# Design review: an antibody Fv against a DUF3592 domain-containing protein

Target, a DUF3592 domain-containing protein from Clavibacter michiganensis: MLAVLGIAAAIACAVVQRRVARLAANARRVTETGRRTAAIVTAVQRLDGSGDAVRARLTVAFTDADGRDHHVTRTVTTADRLLPAVGGKLPLWYDPADPGDLPSIVVGRSW

Starting Fv, with heavy (HC) and light (LC) chains each numbered sequentially: VH: EVQLVESGGGLVQPGGSLRLSCAASGFIFSNFDFHWVRQAPGKGLEWVASIMPDVGFTYYADSVKGRFTISADTSKNTAYLQMNSLRAEDTAVYYCARDYLFDEFGPGFDYWGQGTLVTVSS VL: DIQMTQSPSSLSASVGDRVTITCRASQSIINDLAWYQQKPGKAPKLLIYSASSLQSGVPSRFSGSRSGTDFTLTISSLQPEDFATYYCQQNSDGPYTFGEGTKVEIK

All structures and outcomes were computed predictions, with nothing measured at the bench.

## Round 1

HC M52L/D99E/E104I with LC I30L was predicted to weaken binding severely. HC Met52 had rested on target Trp111, and LC Ile30 on target Asp52, Ala53, Thr78 and Ala79, while neither acid had a consistent partner. The variant could not be placed reliably, leaving the cause unclear.

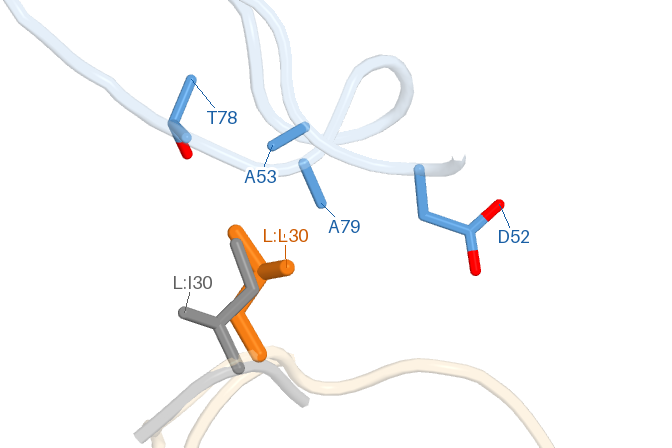
LC I30L beside target Asp52, Ala53, Thr78 and Ala79, with the old side chain gray, the new orange and the target blue. Only one of the repeated predictions is pictured each time, with dashes for its possible hydrogen bonds; the text follows the consensus of the predictions, so the two can differ.

## Round 2

HC F102D alone was predicted to destabilize the starting complex greatly. The phenylalanine had lain against target Thr31, Trp93 and Val106. No dependable structure emerged with aspartate, probably because burying a charge in this largely nonpolar patch was costly.

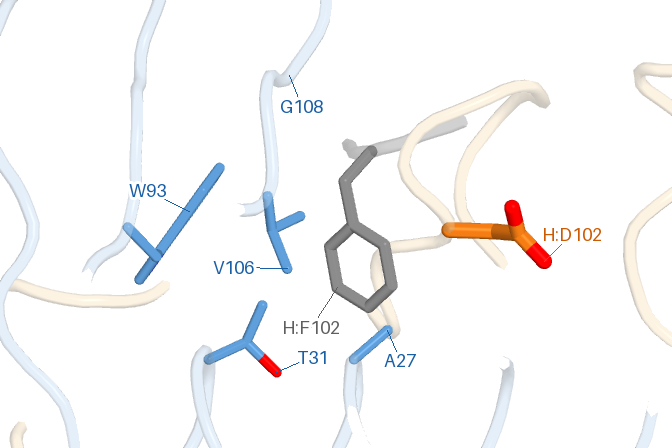
HC F102D near target Thr31, Trp93 and Val106.

## Round 3

With HC N31V/F32M/Y100F/F102I, the Fv was predicted to bind far worse than the start. HC Asn31 had hydrogen-bonded to the target backbone at Thr31, Gly34 and Arg36, and HC Tyr100 to target Arg28 and Glu32. Removing those polar groups may have contributed, but the variant's placement was too uncertain to tell.

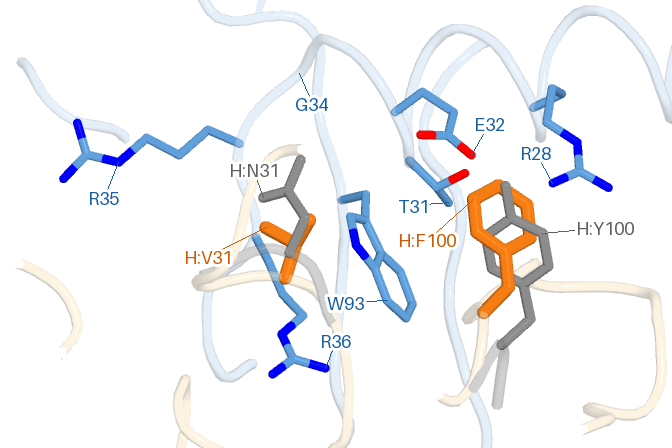
HC N31V/Y100F laid onto the earlier pose, near target Arg28, Thr31, Glu32 and Arg36.

## Round 4

HC S30F/F32Y/D33H/F57W was predicted to impair binding heavily. Target Arg36 had been held by the backbones of HC Ser30 and Phe32 and by a salt bridge from HC Asp33. Losing the acid while adding bulk nearby plausibly disrupted this site, though no trustworthy pose showed how.

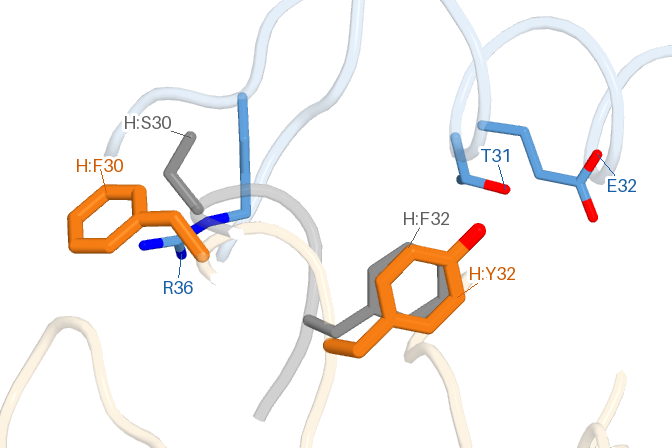
HC S30F/F32Y beside target Thr31, Glu32 and Arg36.

## Round 5

Combining HC F32Y/D33G/F102G with LC D93S was predicted to weaken binding sharply. It removed the acids that had paired with target Arg36 and Arg81, along with the ring against target Trp93. The complex had no settled arrangement, so these losses could not be weighed separately.

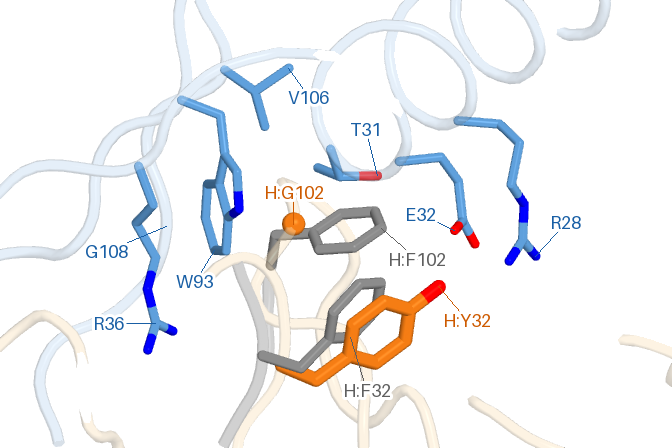
HC F32Y/F102G laid onto the earlier pose, near target Arg36, Trp93 and Val106.

## Round 6

LC G94Y was predicted to improve binding and replaced the start as the working design. Neither residue touched the target consistently. Elsewhere, HC Tyr59 gained a hydrogen bond to the backbone of target Trp111, and HC Asp103 stopped packing against target Arg109. The benefit seemed indirect, perhaps from stiffening the LC loop.

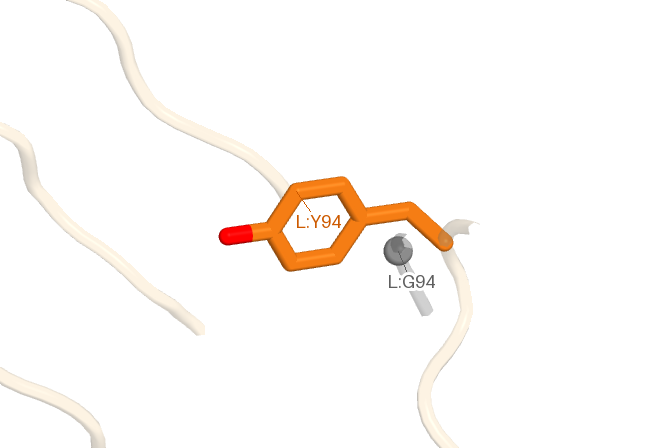
LC G94Y, with no target residue close enough to draw.

## Round 7

HC N31D/F32Y/L101P plus LC I30G was predicted to bind much worse than the working design. Aspartate lacked the amide donor that HC Asn31 had offered the target backbone, and glycine removed the LC side chain covering target Asp52, Ala53 and Ala79. Either loss could have mattered, but the new contacts could not be established.

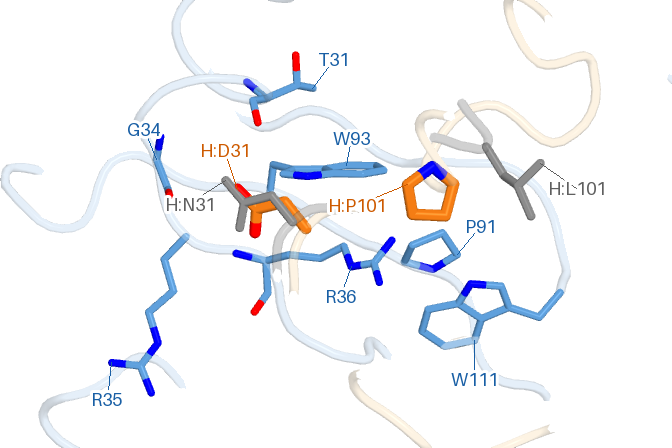
HC N31D/L101P laid onto the earlier pose, near target Thr31, Arg36, Trp93 and Trp111.

## Round 8

Together, HC D33Y/D54Y/L101K and LC S92L were predicted to destabilize the complex severely. Both aspartates had formed salt bridges with target Arg36, and LC Ser92 had hydrogen-bonded to target Arg81. No reliable pose resulted; exchanging acids for rings while adding a lysine probably suited this basic surface poorly.

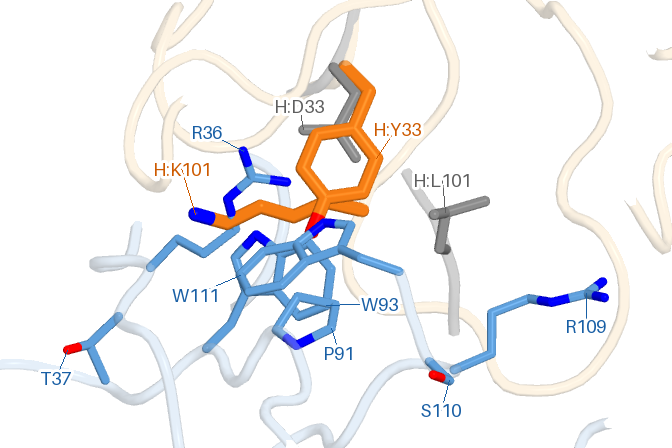
HC D33Y/L101K laid onto the earlier pose, near target Arg36, Arg109 and Trp111.

## Round 9

HC L101P/F102G with LC I30V/Q55E was predicted to strengthen binding, and all were carried forward. HC Leu101 had contacted target Arg109 and Trp111, whereas proline settled against target Thr31 and Trp93. That may have offset HC Gly102 giving up target Val106.

LC Val30 covered target Ala53, Thr78 and Ala79, and LC Glu55 formed a salt bridge with target Arg28 where glutamine had lacked a steady partner. The gain could not be assigned to any one substitution.

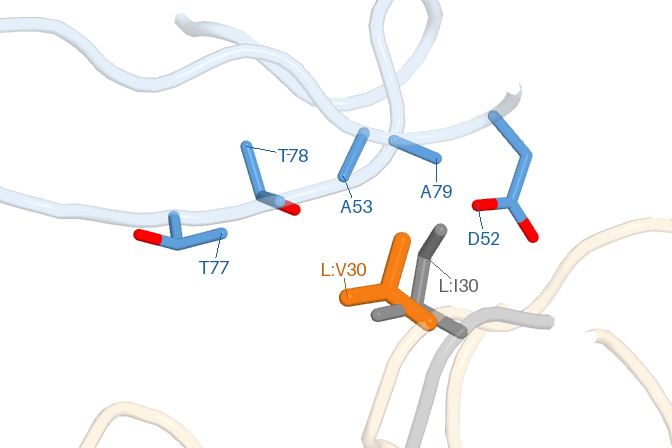
LC I30V beside target Ala53, Thr78 and Ala79.

## Round 10

HC I28L/F32Y/D33E with LC V30I was predicted to impair binding greatly. The original HC residues had met target Thr33, Glu32 and Arg36, respectively, and the variant found no convincing placement. Since LC Ile30 had been tolerated earlier, the HC loop was the likelier cause, perhaps being sensitive even to conservative changes.

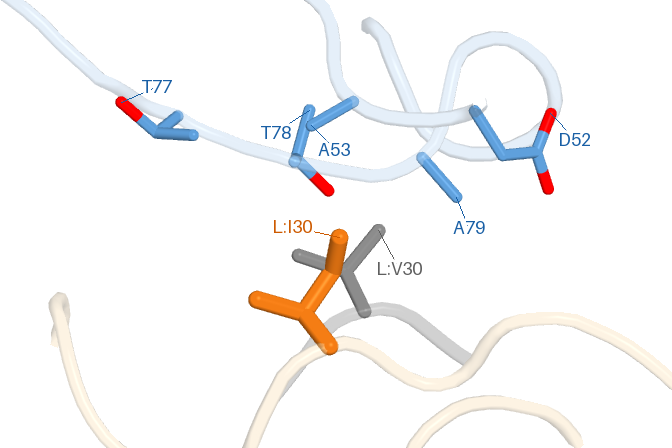
LC V30I near target Asp52, Ala53, Thr78 and Ala79.

## Round 11

HC F57H/P107S with LC D32W/S92V was predicted to leave binding about unchanged and was not kept. The LC substitutions traded polar bonds to target Arg109 and Arg81 for packing against target Leu82 and Arg109. The HC replacements only grazed their predecessors' partners, target Trp111 and Arg109. Gains and losses apparently cancelled.

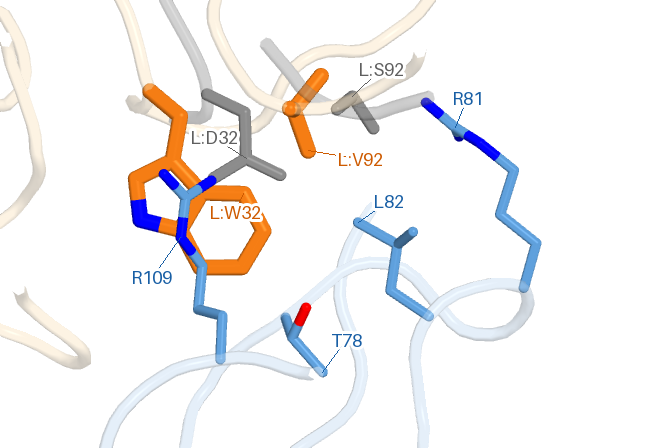
LC D32W/S92V beside target Arg81, Leu82 and Arg109.

## Round 12

The HC F32W/R98T/F105S/D110V variant was predicted to bind far worse. HC Trp32 reached beyond target Glu32 to Arg28 and Thr31, but the salt bridges from HC Arg98 to target Glu32 and HC Asp110 to target Arg28 disappeared. HC Ser105 also surrendered packing on target Val76, Gly108 and Arg109. These losses probably outweighed the new contacts.

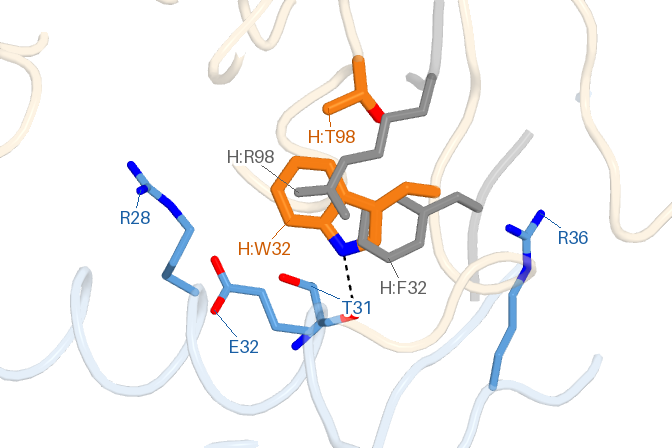
HC F32W/R98T near target Arg28, Thr31 and Glu32.

## Round 13

Introducing HC N31Q/Y59R/D110E and LC V30R was predicted to destabilize the complex greatly. HC Gln31, HC Arg59 and LC Arg30 largely kept or extended the old contacts. HC Glu110, however, let go of target Arg28, and the salt bridges from LC Glu55 to target Arg28 and HC Arg98 to target Glu32 also broke. Disruption of this charge network was a plausible cause.

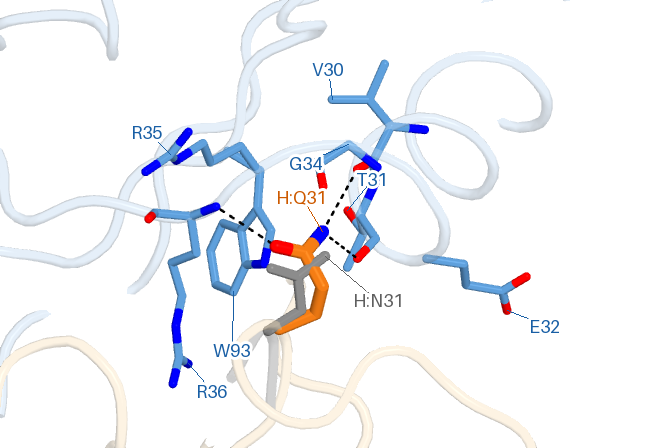
HC N31Q beside target Val30, Thr31, Gly34 and Arg36.

## Round 14

On its own, HC D103F was predicted to weaken binding and was set aside. The aspartate had no steady partner, whereas the ring lay among target Leu58, Val76, Thr78 and Val107 through Arg109. HC Phe105 left target Val76 and met Leu23, Ala24 and Ala27. This added packing did not explain the decline.

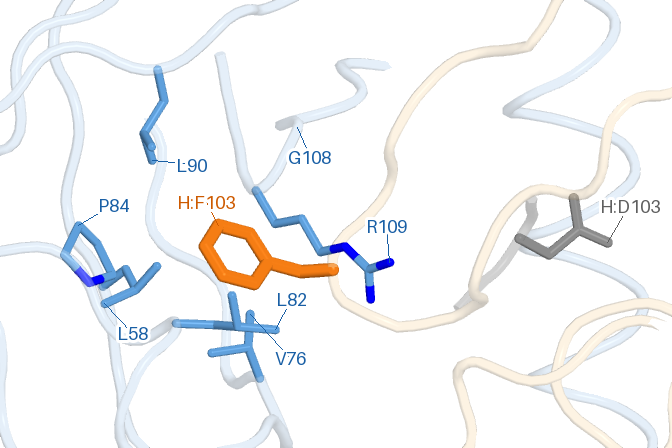
HC D103F near target Leu58, Val76 and Arg109, with the old binder laid onto the new pose.

## Round 15

HC D54F/Y100F/D103F/G108Y was predicted to stabilize the complex and became the working design. HC Phe103 again occupied the target's Leu58 and Val76 patch, now with backbone hydrogen bonds to target Val107 and Arg109. HC Phe100 extended from target Arg28 to Ala27 and Thr31, and HC Tyr108 hydrogen-bonded to target Arg28, which glycine had not engaged. HC Phe54 replaced a salt bridge to target Arg36 with packing.

Given round 14, the accompanying substitutions presumably either supplied the gain or helped seat HC Phe103.

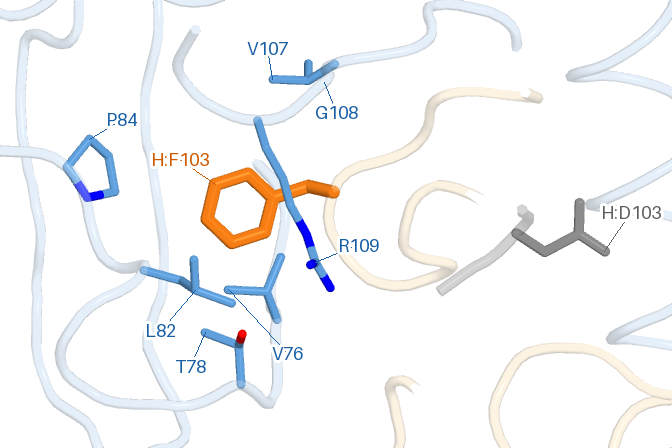
HC D103F near target Val76, Thr78 and Val107, with the old binder laid onto the new pose.

## Round 16

With HC M52D/D99L/E104V and LC N91L, the Fv was predicted to bind better, and the set was retained. HC Met52 had touched target Trp111; aspartate instead paired with target Arg36 as HC Asp33 lost that bridge. HC Val104 lay against target Arg74, where glutamate had contacted Val76 and Thr77. Neither leucine made substantial contact. Shedding unpaired acids may have helped, though nothing isolated that effect.

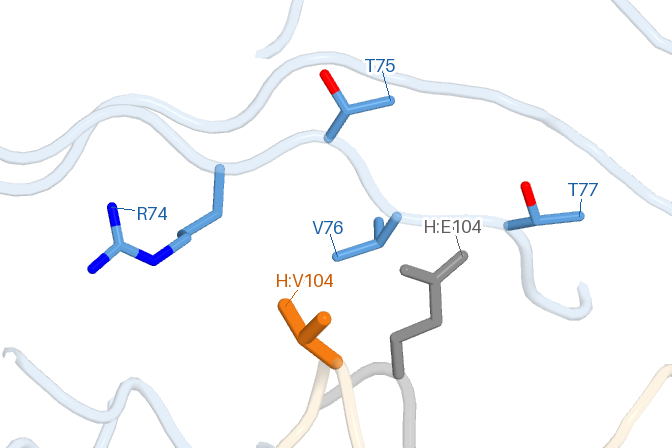
HC E104V beside target Arg74 through Thr77.

## Round 17

HC S30K/R98N/F105W with LC N31Y was predicted to impair binding. HC Trp105 added target Val20 to the packing on Leu23 and Ala24, LC Tyr31 leaned on target Thr77, and HC Lys30 remained peripheral. HC Asn98 lost the salt bridge to target Glu32, possibly costing more than the larger rings returned.

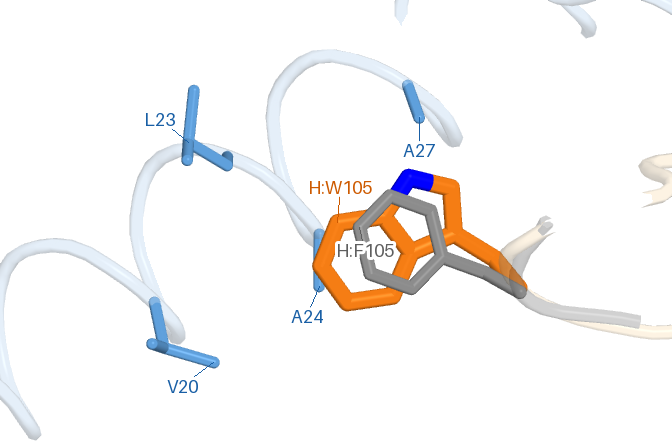
HC F105W near target Val20, Leu23, Ala24 and Ala27.

## Final design

The round 16 design was the best overall and was predicted to bind far better than the start. It carried HC M52D/D54F/D99L/Y100F/L101P/F102G/D103F/E104V/G108Y and LC I30V/Q55E/N91L/G94Y.

Final sequence: VH: EVQLVESGGGLVQPGGSLRLSCAASGFIFSNFDFHWVRQAPGKGLEWVASIDPFVGFTYYADSVKGRFTISADTSKNTAYLQMNSLRAEDTAVYYCARLFPGFVFGPYFDYWGQGTLVTVSS VL: DIQMTQSPSSLSASVGDRVTITCRASQSIVNDLAWYQQKPGKAPKLLIYSASSLESGVPSRFSGSRSGTDFTLTISSLQPEDFATYYCQQLSDYPYTFGEGTKVEIK

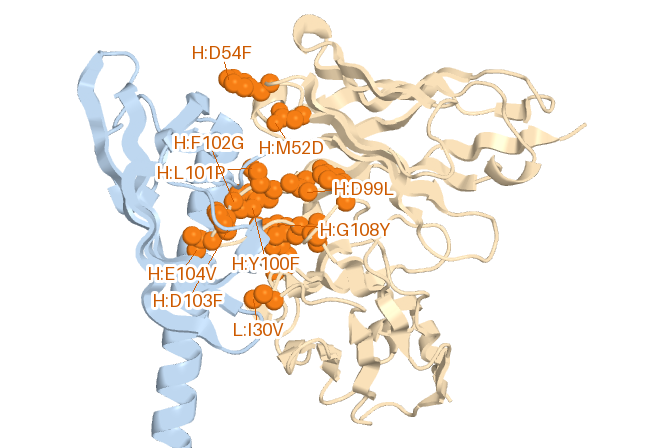
The final complex, with the target pale blue, the binder pale orange and side chains differing from the start as orange spheres.

## What the target wanted

The predictions favored complementary charges: acids at HC 110 and LC 55 for target Arg28, an acid at HC 52 or 33 for target Arg36, and arginine at HC 98 for target Glu32. HC Asn31 supplied hydrogen bonds to the target backbone.

They also favored nonpolar packing, with HC Phe100 and Pro101 around target Thr31, HC Phe105 on target Leu23 and Ala24, and LC Val30 near target Ala79. HC Phe103 was favored only in combination, alongside aromatic residues at HC 54, 100 and 108.

The predictions argued against aspartate at HC 102 and against sacrificing the salt bridges to target Arg28 and Glu32 for extra packing. Every variant altering HC Asn31, Phe32 or Asp33 was predicted to bind far worse, although none of those positions was tested alone.